Mutations in a minibinder against a cyanobacterial single-stranded DNA-binding protein

A tryptophan on a strand near the N-terminus marked the site on the target, a single-stranded DNA-binding protein from Cyanobacteriota. The starting 75-residue minibinder set helices against this region and ran a proline-rich loop across the neighbouring surface. All structures, and all gains, losses and ties in affinity, were computed rather than measured.

Target sequence: MSNAILNTWTVRGNLATDVAITTVALDNGRQTKVADATLYVRGLRDRNGSFAMNLNIWEGSAAWRSLSFLKKGSPIICIGSAEPSPYISQADGMPKAGLTMDVIDVDVKSWLDDRYPSQRAAYNIVA

Starting binder, the first lead: EKYSLPKGNPDDRPPPRPPGEKPRKENYVEVTEEQDRAVMAATREQAEILADNQGLPPSAADQMMAGAESTYRDI

A model of the two together, with the target as the first chain:
Amino acid sequence: MSNAILNTWTVRGNLATDVAITTVALDNGRQTKVADATLYVRGLRDRNGSFAMNLNIWEGSAAWRSLSFLKKGSPIICIGSAEPSPYISQADGMPKAGLTMDVIDVDVKSWLDDRYPSQRAAYNIVA
Amino acid sequence: EKYSLPKGNPDDRPPPRPPGEKPRKENYVEVTEEQDRAVMAATREQAEILADNQGLPPSAADQMMAGAESTYRDI
């Protein structure tokens, strides 16, 4: 019997923003880079469950290698650790709910649409 | 379209925090207990949506929420 603790989440959605890359200082005085973005998430079984989720992609993660494919609008699947990240909105000064994922890996779901649009048309013509 | 996009500015998000580092306490803003309760309840609702999307019961969100009960709000 395995002692599995669920601290890894899978989330699907569409990027609401391009990624923003910044340099942050760690507690040990060293620096690292982070790419952050907002993901629109929809409840798959509850149409009223849409929310915006914060993504952090840290330098050195597998997801970092995919940054060039991450554009506003991209449909993606992310796997990583998630935690509450409530914050004070800069826009109105009010406290806001929020979740942040520290992303381990990301996959861009537009593979089929980008790679095979002509193949889909060809199959329709043959039929 | 069967859903509405979340409201608000998508560039309005918490500043990044390195994994394993706590928020800096000098950046905290005090909120009322009522505000904190409402914000954390709304956050749990989002976590329960993630659990539901994976076919898990809403109690699966407890681990996500328990780890962040020690997290303070960032500025």
């Amino acid at each position: 019997m395995s002692n599995a603790i669920l601290n890894t989440w899978t989330v699907r959605g569409n990027l609401a923003t391009d990624v923003a890359i910044t340099t942050v200082a760690l507690d040990n005085g060293r620096q690292t880079k982070v790419a952050d973005a907002t993901l629109y998430v929809r409840g798959l079984r509850d149409r009223n469950g849409s929310f915006a989720m914060n993504l952090n992609i840290w330098e050195g993660s597998a997801a970092w290698r995919s940054l060039s494919f991450l554009k506003k609008g991209s449909p993606i699947i992310c796997i990583g650790s998630a935690e509450p990240s409530p914050y004070i909105s800069q826009a109105d000064g009010m406290p806001k709910a929020g979740l942040t994922m520290d992303v381990i890996d990301v996959d861009v779901k537009s593979w089929l649409d980008d790679r095979y649009p002509s193949q889909r048309a060809a199959y329709n013509i043959v039929a | 379209e069967k859903y509405s996009l979340p409201k608000g500015n998508p560039d309005d998000r918490p500043p990044p925090r390195p994994p394993g580092e706590k928020p800096r306490k000098e950046n905290y803003v005090e909120v009322t207990e009522e505000q904190d309760r409402a914000v954390m309840a709304a956050t749990r609702e989002q976590a329960e949506i993630l659990a539901d999307n994976q076919g898990l019961p809403p109690s699966a969100a407890d681990q996500m929420m328990a780890g962040a009960e020690s997290t303070y709000r960032d500025i």

Mutated residues belong to the binder, and their contact partners to the target.

1. The first variant combined K2W, P10Y and Q46N. Lys2 had no steady partner, Pro10 touched target Thr17 and Thr38, and Gln46 lay against Phe51 and Leu99. Predicted affinity held steady, and the lead was retained. Trp2 reached Gly73 and Tyr10 kept the backbone hydrogen bond to Thr38, while the shorter Asn46 lost Leu99, so gains and losses may have cancelled.

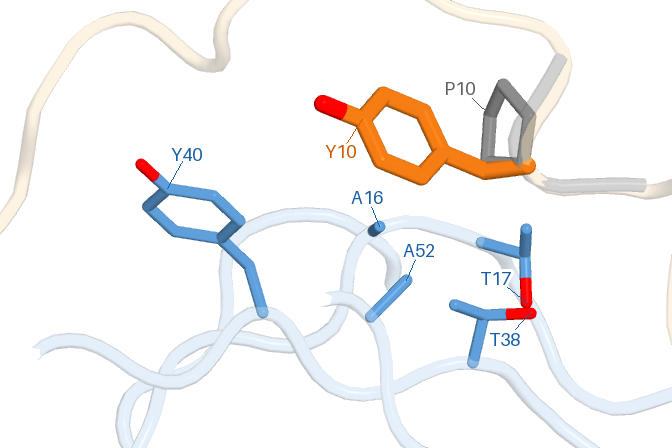
P10Y near target Thr17, Thr38 and Ala52, with the old side chain gray, the new one orange and target residues blue. These views use one predicted model apiece and draw its polar contacts as dashes; the description keeps to bonds found in a majority of the models.

2. R17I, D52E and Q54N altered salt bridges to target Glu83 and Arg45 and a contact with Trp9, respectively. The variant appeared to match the current lead in the model and was not adopted. Glu52 paired with Arg47, and Asn54 preserved the hydrogen bond to the Thr10 backbone. Ile17 could not pair with Glu83, suggesting that this bridge was dispensable here.

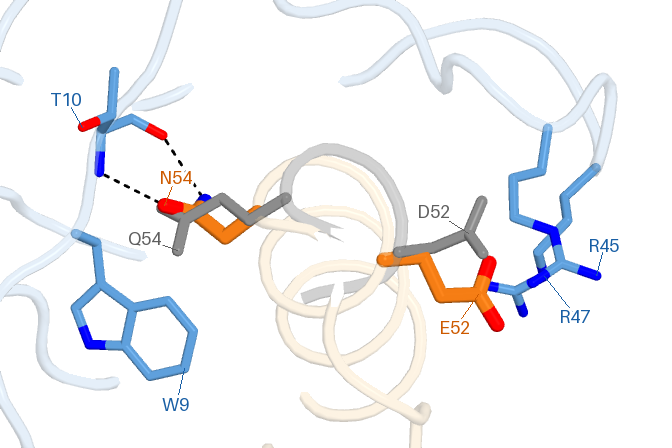
Q54N and D52E with target Trp9, Thr10, Arg45 and Arg47.

3. R17N accompanied T43I, A47G and L50I in the first helix. Arg17 had paired with target Glu83, Thr43 hydrogen-bonded to the Gly98 backbone, Ala47 grazed Leu99, and Leu50 lay among Trp9, Val11, Phe51, Met53 and Leu99. A binder carrying these mutations was expected to lose affinity. Asn17 found no steady partner, Ile43 lacked the bonding hydroxyl, and Ile50 lost Leu99. Glycine may also have destabilized the helix.

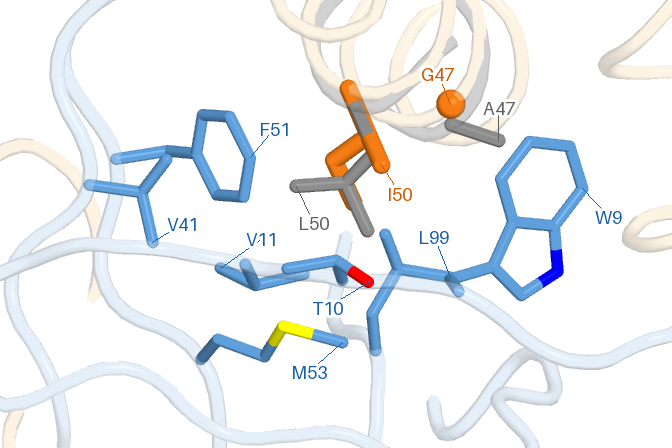
L50I and A47G with target Trp9, Val11, Phe51, Met53 and Leu99.

4. Y3W, T43A, N53M and M64Y came next. Tyr3 had touched target Arg42, Thr43 and Asn53 bonded to target backbone, and Met64 contacted Trp9, Ala82, Glu83 and Leu99. Computed affinity turned out much lower. Trp3 broadened its contacts, but Ala43 and Met53 lost the hydrogen bonds and Tyr64 touched only Trp9 and Pro84. Lost polar anchors and a poorly fitting ring were both plausible causes.

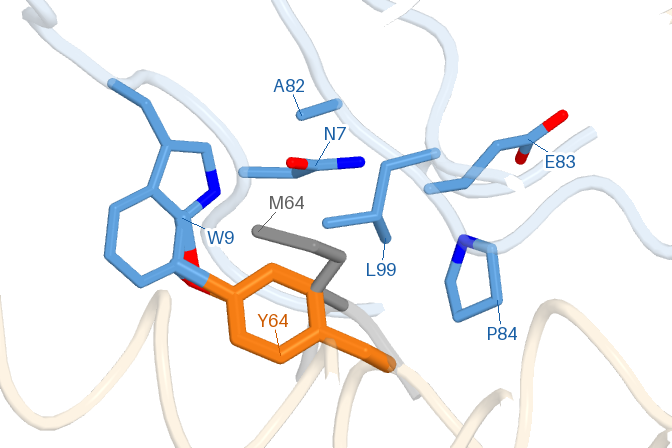
M64Y with target Trp9, Ala82, Glu83, Pro84 and Leu99.

5. N9T, P10G, D11N and L56V all fell in loops. Pro10 had bound target Thr17 and Thr38, Asp11 grazed Thr17, and the others had no steady partners. The binder's predicted hold tightened, and this variant became the current lead. The Gly10 backbone bonded to Gln90, and binder Leu5 moved from target Tyr40 to Pro86, Tyr87 and Ile88. This repositioning of the N-terminal segment probably helped, although no single mutation could be credited.

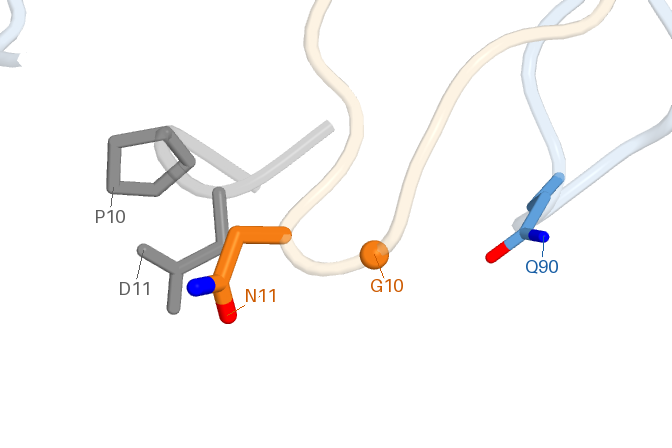
P10G and D11N near target Gln90, with the old binder laid onto the new pose.

6. E21A, S59E and A68V were tested together. Glu21 had touched target Leu26 and the like-charged Asp27, Ser59 had no steady partner, and Ala68 met Pro84. Modelled affinity stayed about level, leaving the lead unchanged. Val68 kept Pro84 and Glu59 remained unengaged. Ala21 removed the charge conflict but also a hydrogen bond to the Asp27 backbone, possibly an even trade.

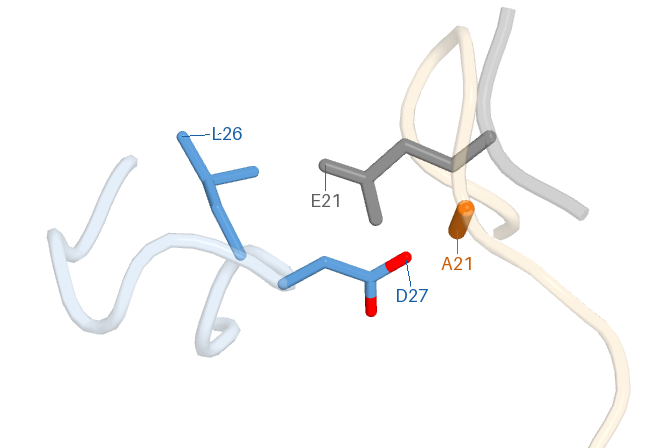
E21A with target Leu26 and Asp27.

7. This variant carried L5I, P14V, E21K and A51V. Leu5 had rested on target Pro86 to Ile88 and Pro95, Pro14 on Asn54, Ser85 and Tyr87, Glu21 beside Asp27, and Ala51 on Trp9. It was predicted to fall far short of the current lead. No binding arrangement could be modelled reliably, so contacts offered no explanation.

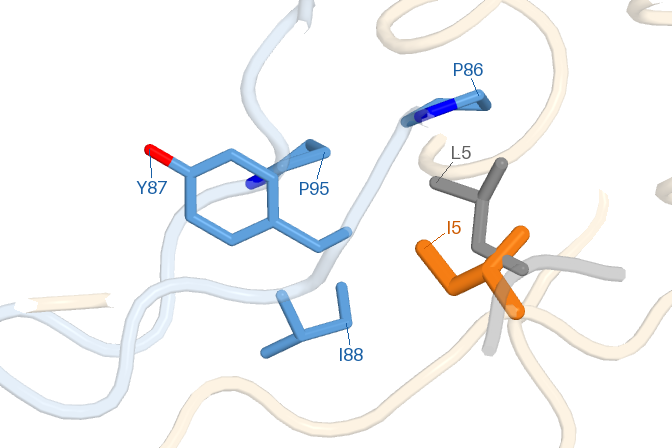
L5I with target Pro86, Tyr87, Ile88 and Pro95.

8. P14V recurred with P18W, V31M and D52W. Besides the Pro14 contacts, these affected Pro18 on target Val24, Leu26 and Trp58, Val31 on Ile88, and Asp52 hydrogen bonds along Arg45 to Arg47. Affinity was expected to drop sharply. Val14 lost Asn54, Trp18 exchanged Val24 for Thr32, Met31 moved to Pro95, and Trp52 lost the hydrogen bonds. Removing both prolines may also have made the loop costlier to order.

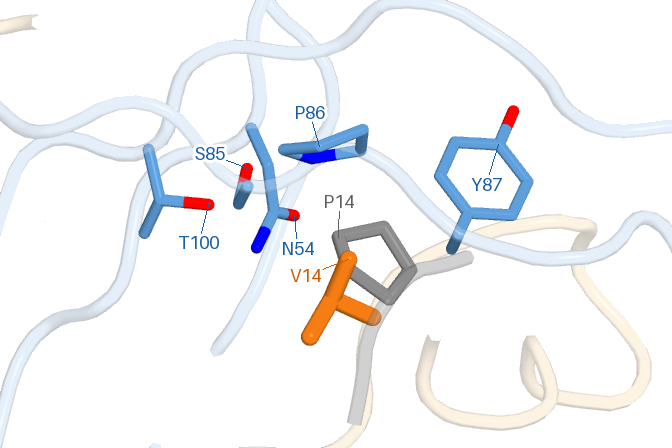
P14V with target Asn54, Ser85 and Tyr87.

9. D12N, R13E and N53T changed polar contacts. Asp12 had bonded to target Tyr87 and Ser89, Arg13 paired with Asp36, and Asn53 bonded to the Arg42 and Leu44 backbone. Predicted affinity came out lower. Glu13 turned from the acidic Asp36 toward Ser89, and Asn12 retained only glancing contacts. Thr53 was probably too short to replace the amide's hydrogen bonds.

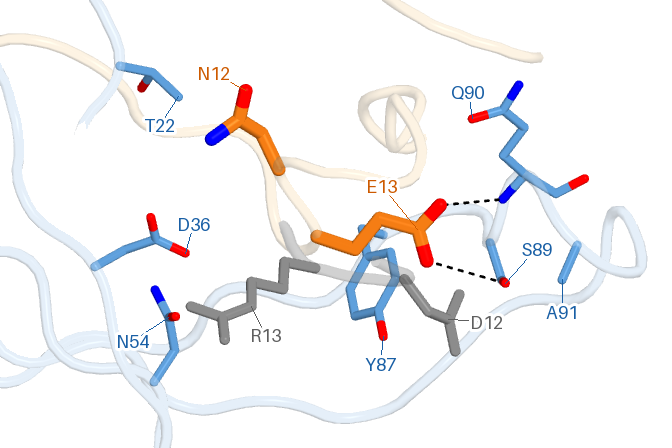
R13E and D12N with target Asp36, Tyr87, Ser89 and Gln90.

10. E21Y, D36M and E45A replaced acidic residues, of which only Glu21, beside target Leu26 and Asp27, had steady contacts. The modelled hold on the target strengthened, and this variant became the current lead. None of the new side chains engaged the target steadily, so direct contacts did not explain the gain. Reduced negative charge may have contributed, although removing the Glu21 charge in variant 6 had brought no net benefit.

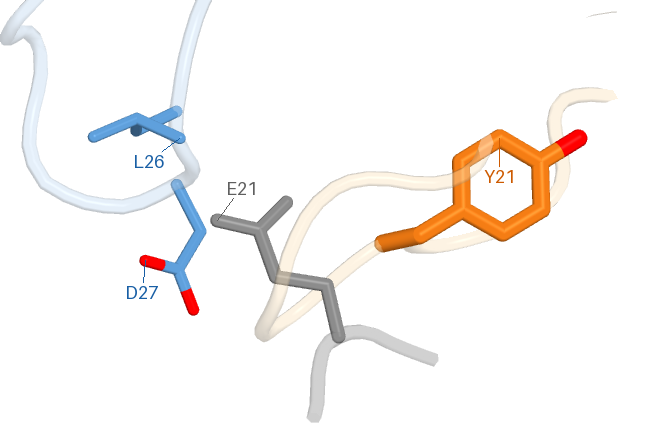
E21Y with target Leu26 and Asp27.

11. P6R, R13P and R17P were combined. Pro6 had rested on target Tyr87, Arg13 bonded to Thr17 and Thr38, and Arg17 paired with Glu83. Computed affinity fell steeply. Arg6 kept the backbone bond to Ile88 but lost Tyr87, Pro13 shifted to Asn54 and Tyr87, and Pro17 disengaged. Binder Asp12 also lost polar contacts, suggesting a wider disturbance of the loop.

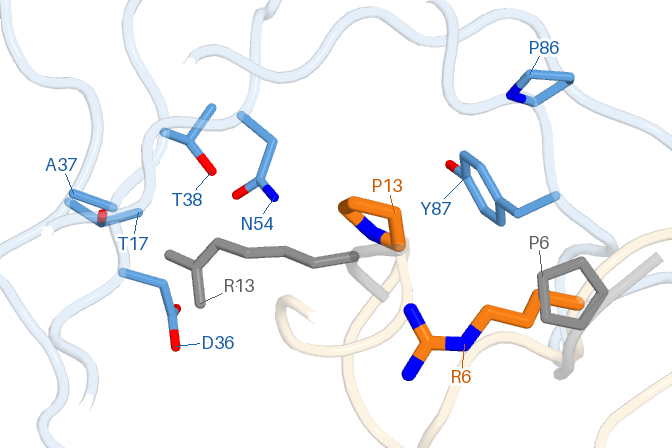
R13P and P6R with target Thr17, Asp36, Thr38 and Tyr87.

12. G8A, P14M and P16V altered the same region. Gly8 had bonded to the target Ile88 backbone, Pro14 touched Asn54, Ser85 and Tyr87, and Pro16 touched Val34 and Trp58. In the model, the variant underperformed the current lead. All these contacts survived, but binder Asp12 lost its bonds to target Tyr87 and Lys96. The original residues may have mattered chiefly for loop shape.

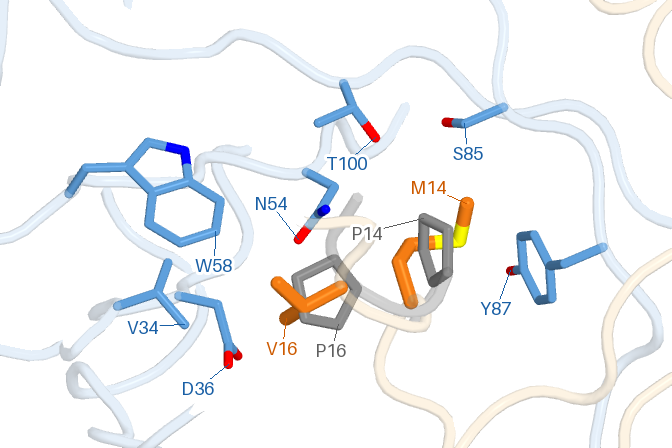
P14M and P16V with target Val34, Asn54, Trp58, Ser85 and Tyr87.

13. A42V, A51D and A60S replaced helical alanines. Ala42 had grazed target Ala97, while Ala51 and Ala60 lay against Trp9. The predictions pointed to reduced affinity. Val42 packed against Ala97, and Asp51 and Ser60 still touched Trp9. Placing polar groups, particularly a carboxylate, against the indole probably carried a desolvation cost.

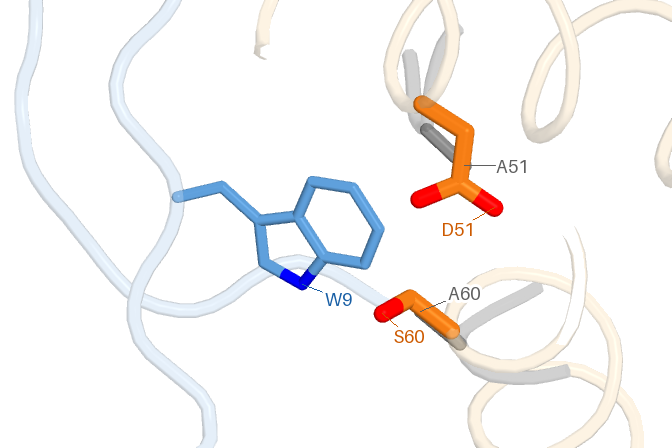
A51D and A60S with target Trp9.

14. P18R, V39M and N53E followed. Pro18 had touched target Val24 and Trp58, Val39 met Pro86 and Pro95 to Ala97, and Asn53 bonded to the Arg42 and Leu44 backbone. Modelled affinity proved lower. Met39 kept its partners and Arg18 exchanged Val24 for Leu26. Glu53 bonded to Leu44, Arg45 and Asn48 but lost Arg42, perhaps because a carboxylate cannot donate hydrogen bonds.

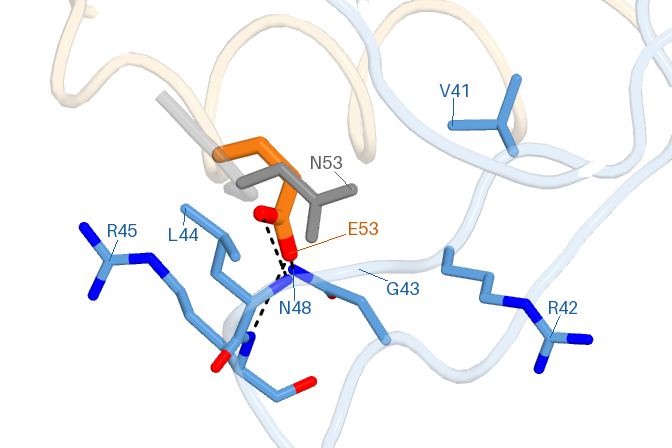
N53E with target Arg42, Gly43, Leu44, Arg45 and Asn48.

15. R17P, D52E and M65L were introduced where Arg17 had engaged target Glu83 and Pro84, Asp52 engaged Arg45 and Asn48, and Met65 touched Pro84. The predicted hold loosened. Leu65 kept Pro84, while Pro17 and Glu52 made only marginal contacts. Since variant 2 had tolerated R17I with D52E, proline's backbone constraint or the changed surroundings may have been responsible.

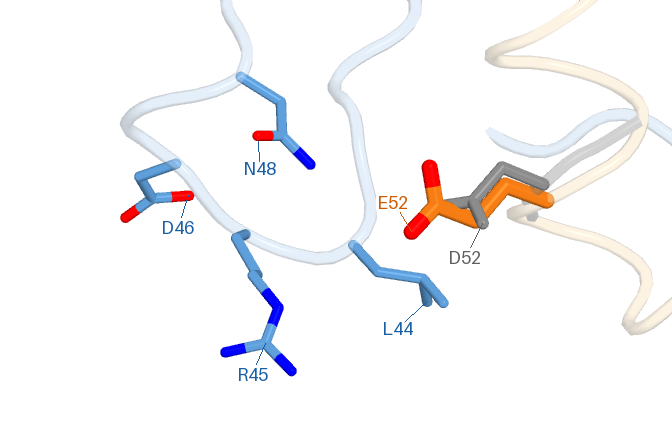
D52E with target Leu44, Arg45, Asp46 and Asn48.

16. T9N and G10P restored starting residues at positions that grazed target Gln90, and T71R replaced a residue without steady contacts. Computed affinity was essentially unchanged, and the lead was kept. Asn9 bonded to Asp36 and Gln90, and Arg71 took over the Glu83 salt bridge from binder Arg17, apparently substituting one interaction for another. Gly10 therefore seemed inessential by this stage.

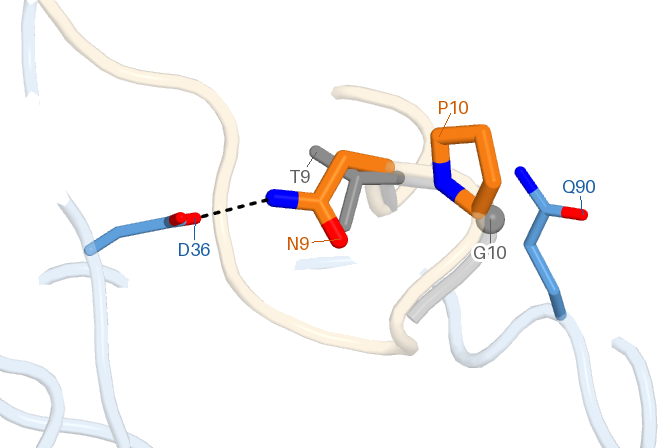
T9N and G10P with target Asp36 and Gln90.

17. G10Y, P18F, I49T and N53H were combined. Gly10 had grazed target Gln90, Pro18 touched Val24 and Trp58, Ile49 touched Gly49 and Phe51, and Asn53 bonded to Arg42 and Leu44. The variant was predicted to trail the current lead. Tyr10 had no steady partner, while Phe18 and Thr49 kept their predecessors' partners. His53 turned toward Val11 and Arg12, and its loss of Leu44 may have contributed.

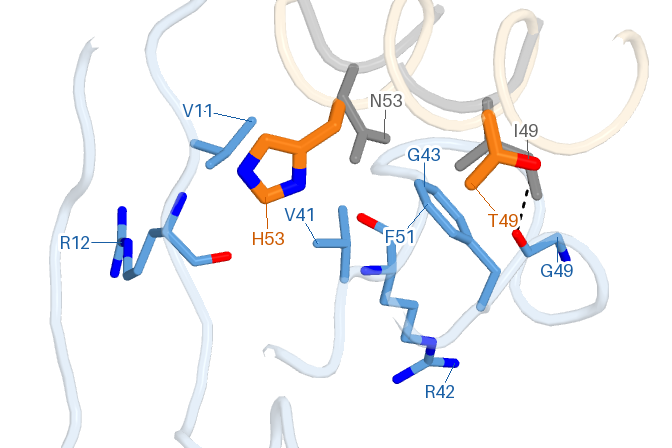
N53H and I49T with target Val11, Arg12, Arg42, Gly49 and Phe51.

Variant 10 was the best overall, with a confidently modelled interface and far higher predicted affinity than the start. It carried N9T, P10G, D11N and L56V from variant 5, together with E21Y, D36M and E45A.

Final binder: EKYSLPKGTGNDRPPPRPPGYKPRKENYVEVTEEQMRAVMAATRAQAEILADNQGVPPSAADQMMAGAESTYRDI

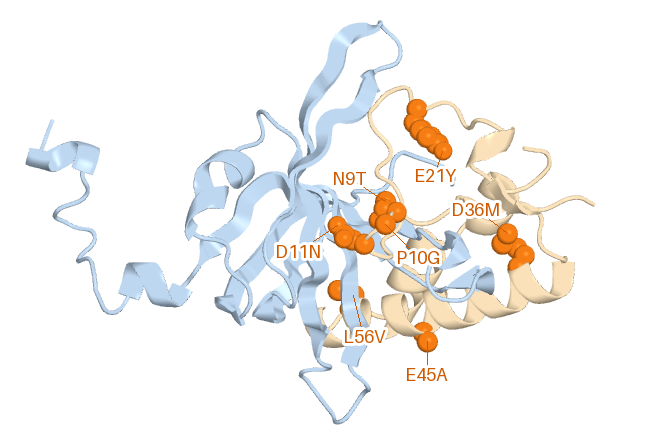
The final complex, with the target pale blue, the binder pale orange and side chains differing from the start as orange spheres.

Because mutations came in groups, individual preferences remained inferences. Around target Trp9, Phe51 and Leu99, the predictions favored nonpolar binder side chains: Leu50 and Met64, with small alanines at 51 and 60. Binder Thr43 and Asn53 supplied a hydroxyl and an amide for exposed target backbone, and every variant replacing either scored lower in predicted affinity.

Along target Pro86 to Ile88, the predictions favored binder Leu5 for packing, with Pro6 and Gly8 pairing backbone to backbone. The following loop was best served by Asp12 near target Ser89 and Lys96, Arg13 near target Asp36 and Thr38, and prolines at 14, 16 and 18 against the surface running from target Tyr87 to Trp58. The salt bridge from binder Arg17 appeared replaceable. The predictions argued against polar substitutions for the alanines on target Trp9, removing or adding prolines between binder positions 13 and 18, and exchanging backbone-bonding side chains for hydrophobic ones.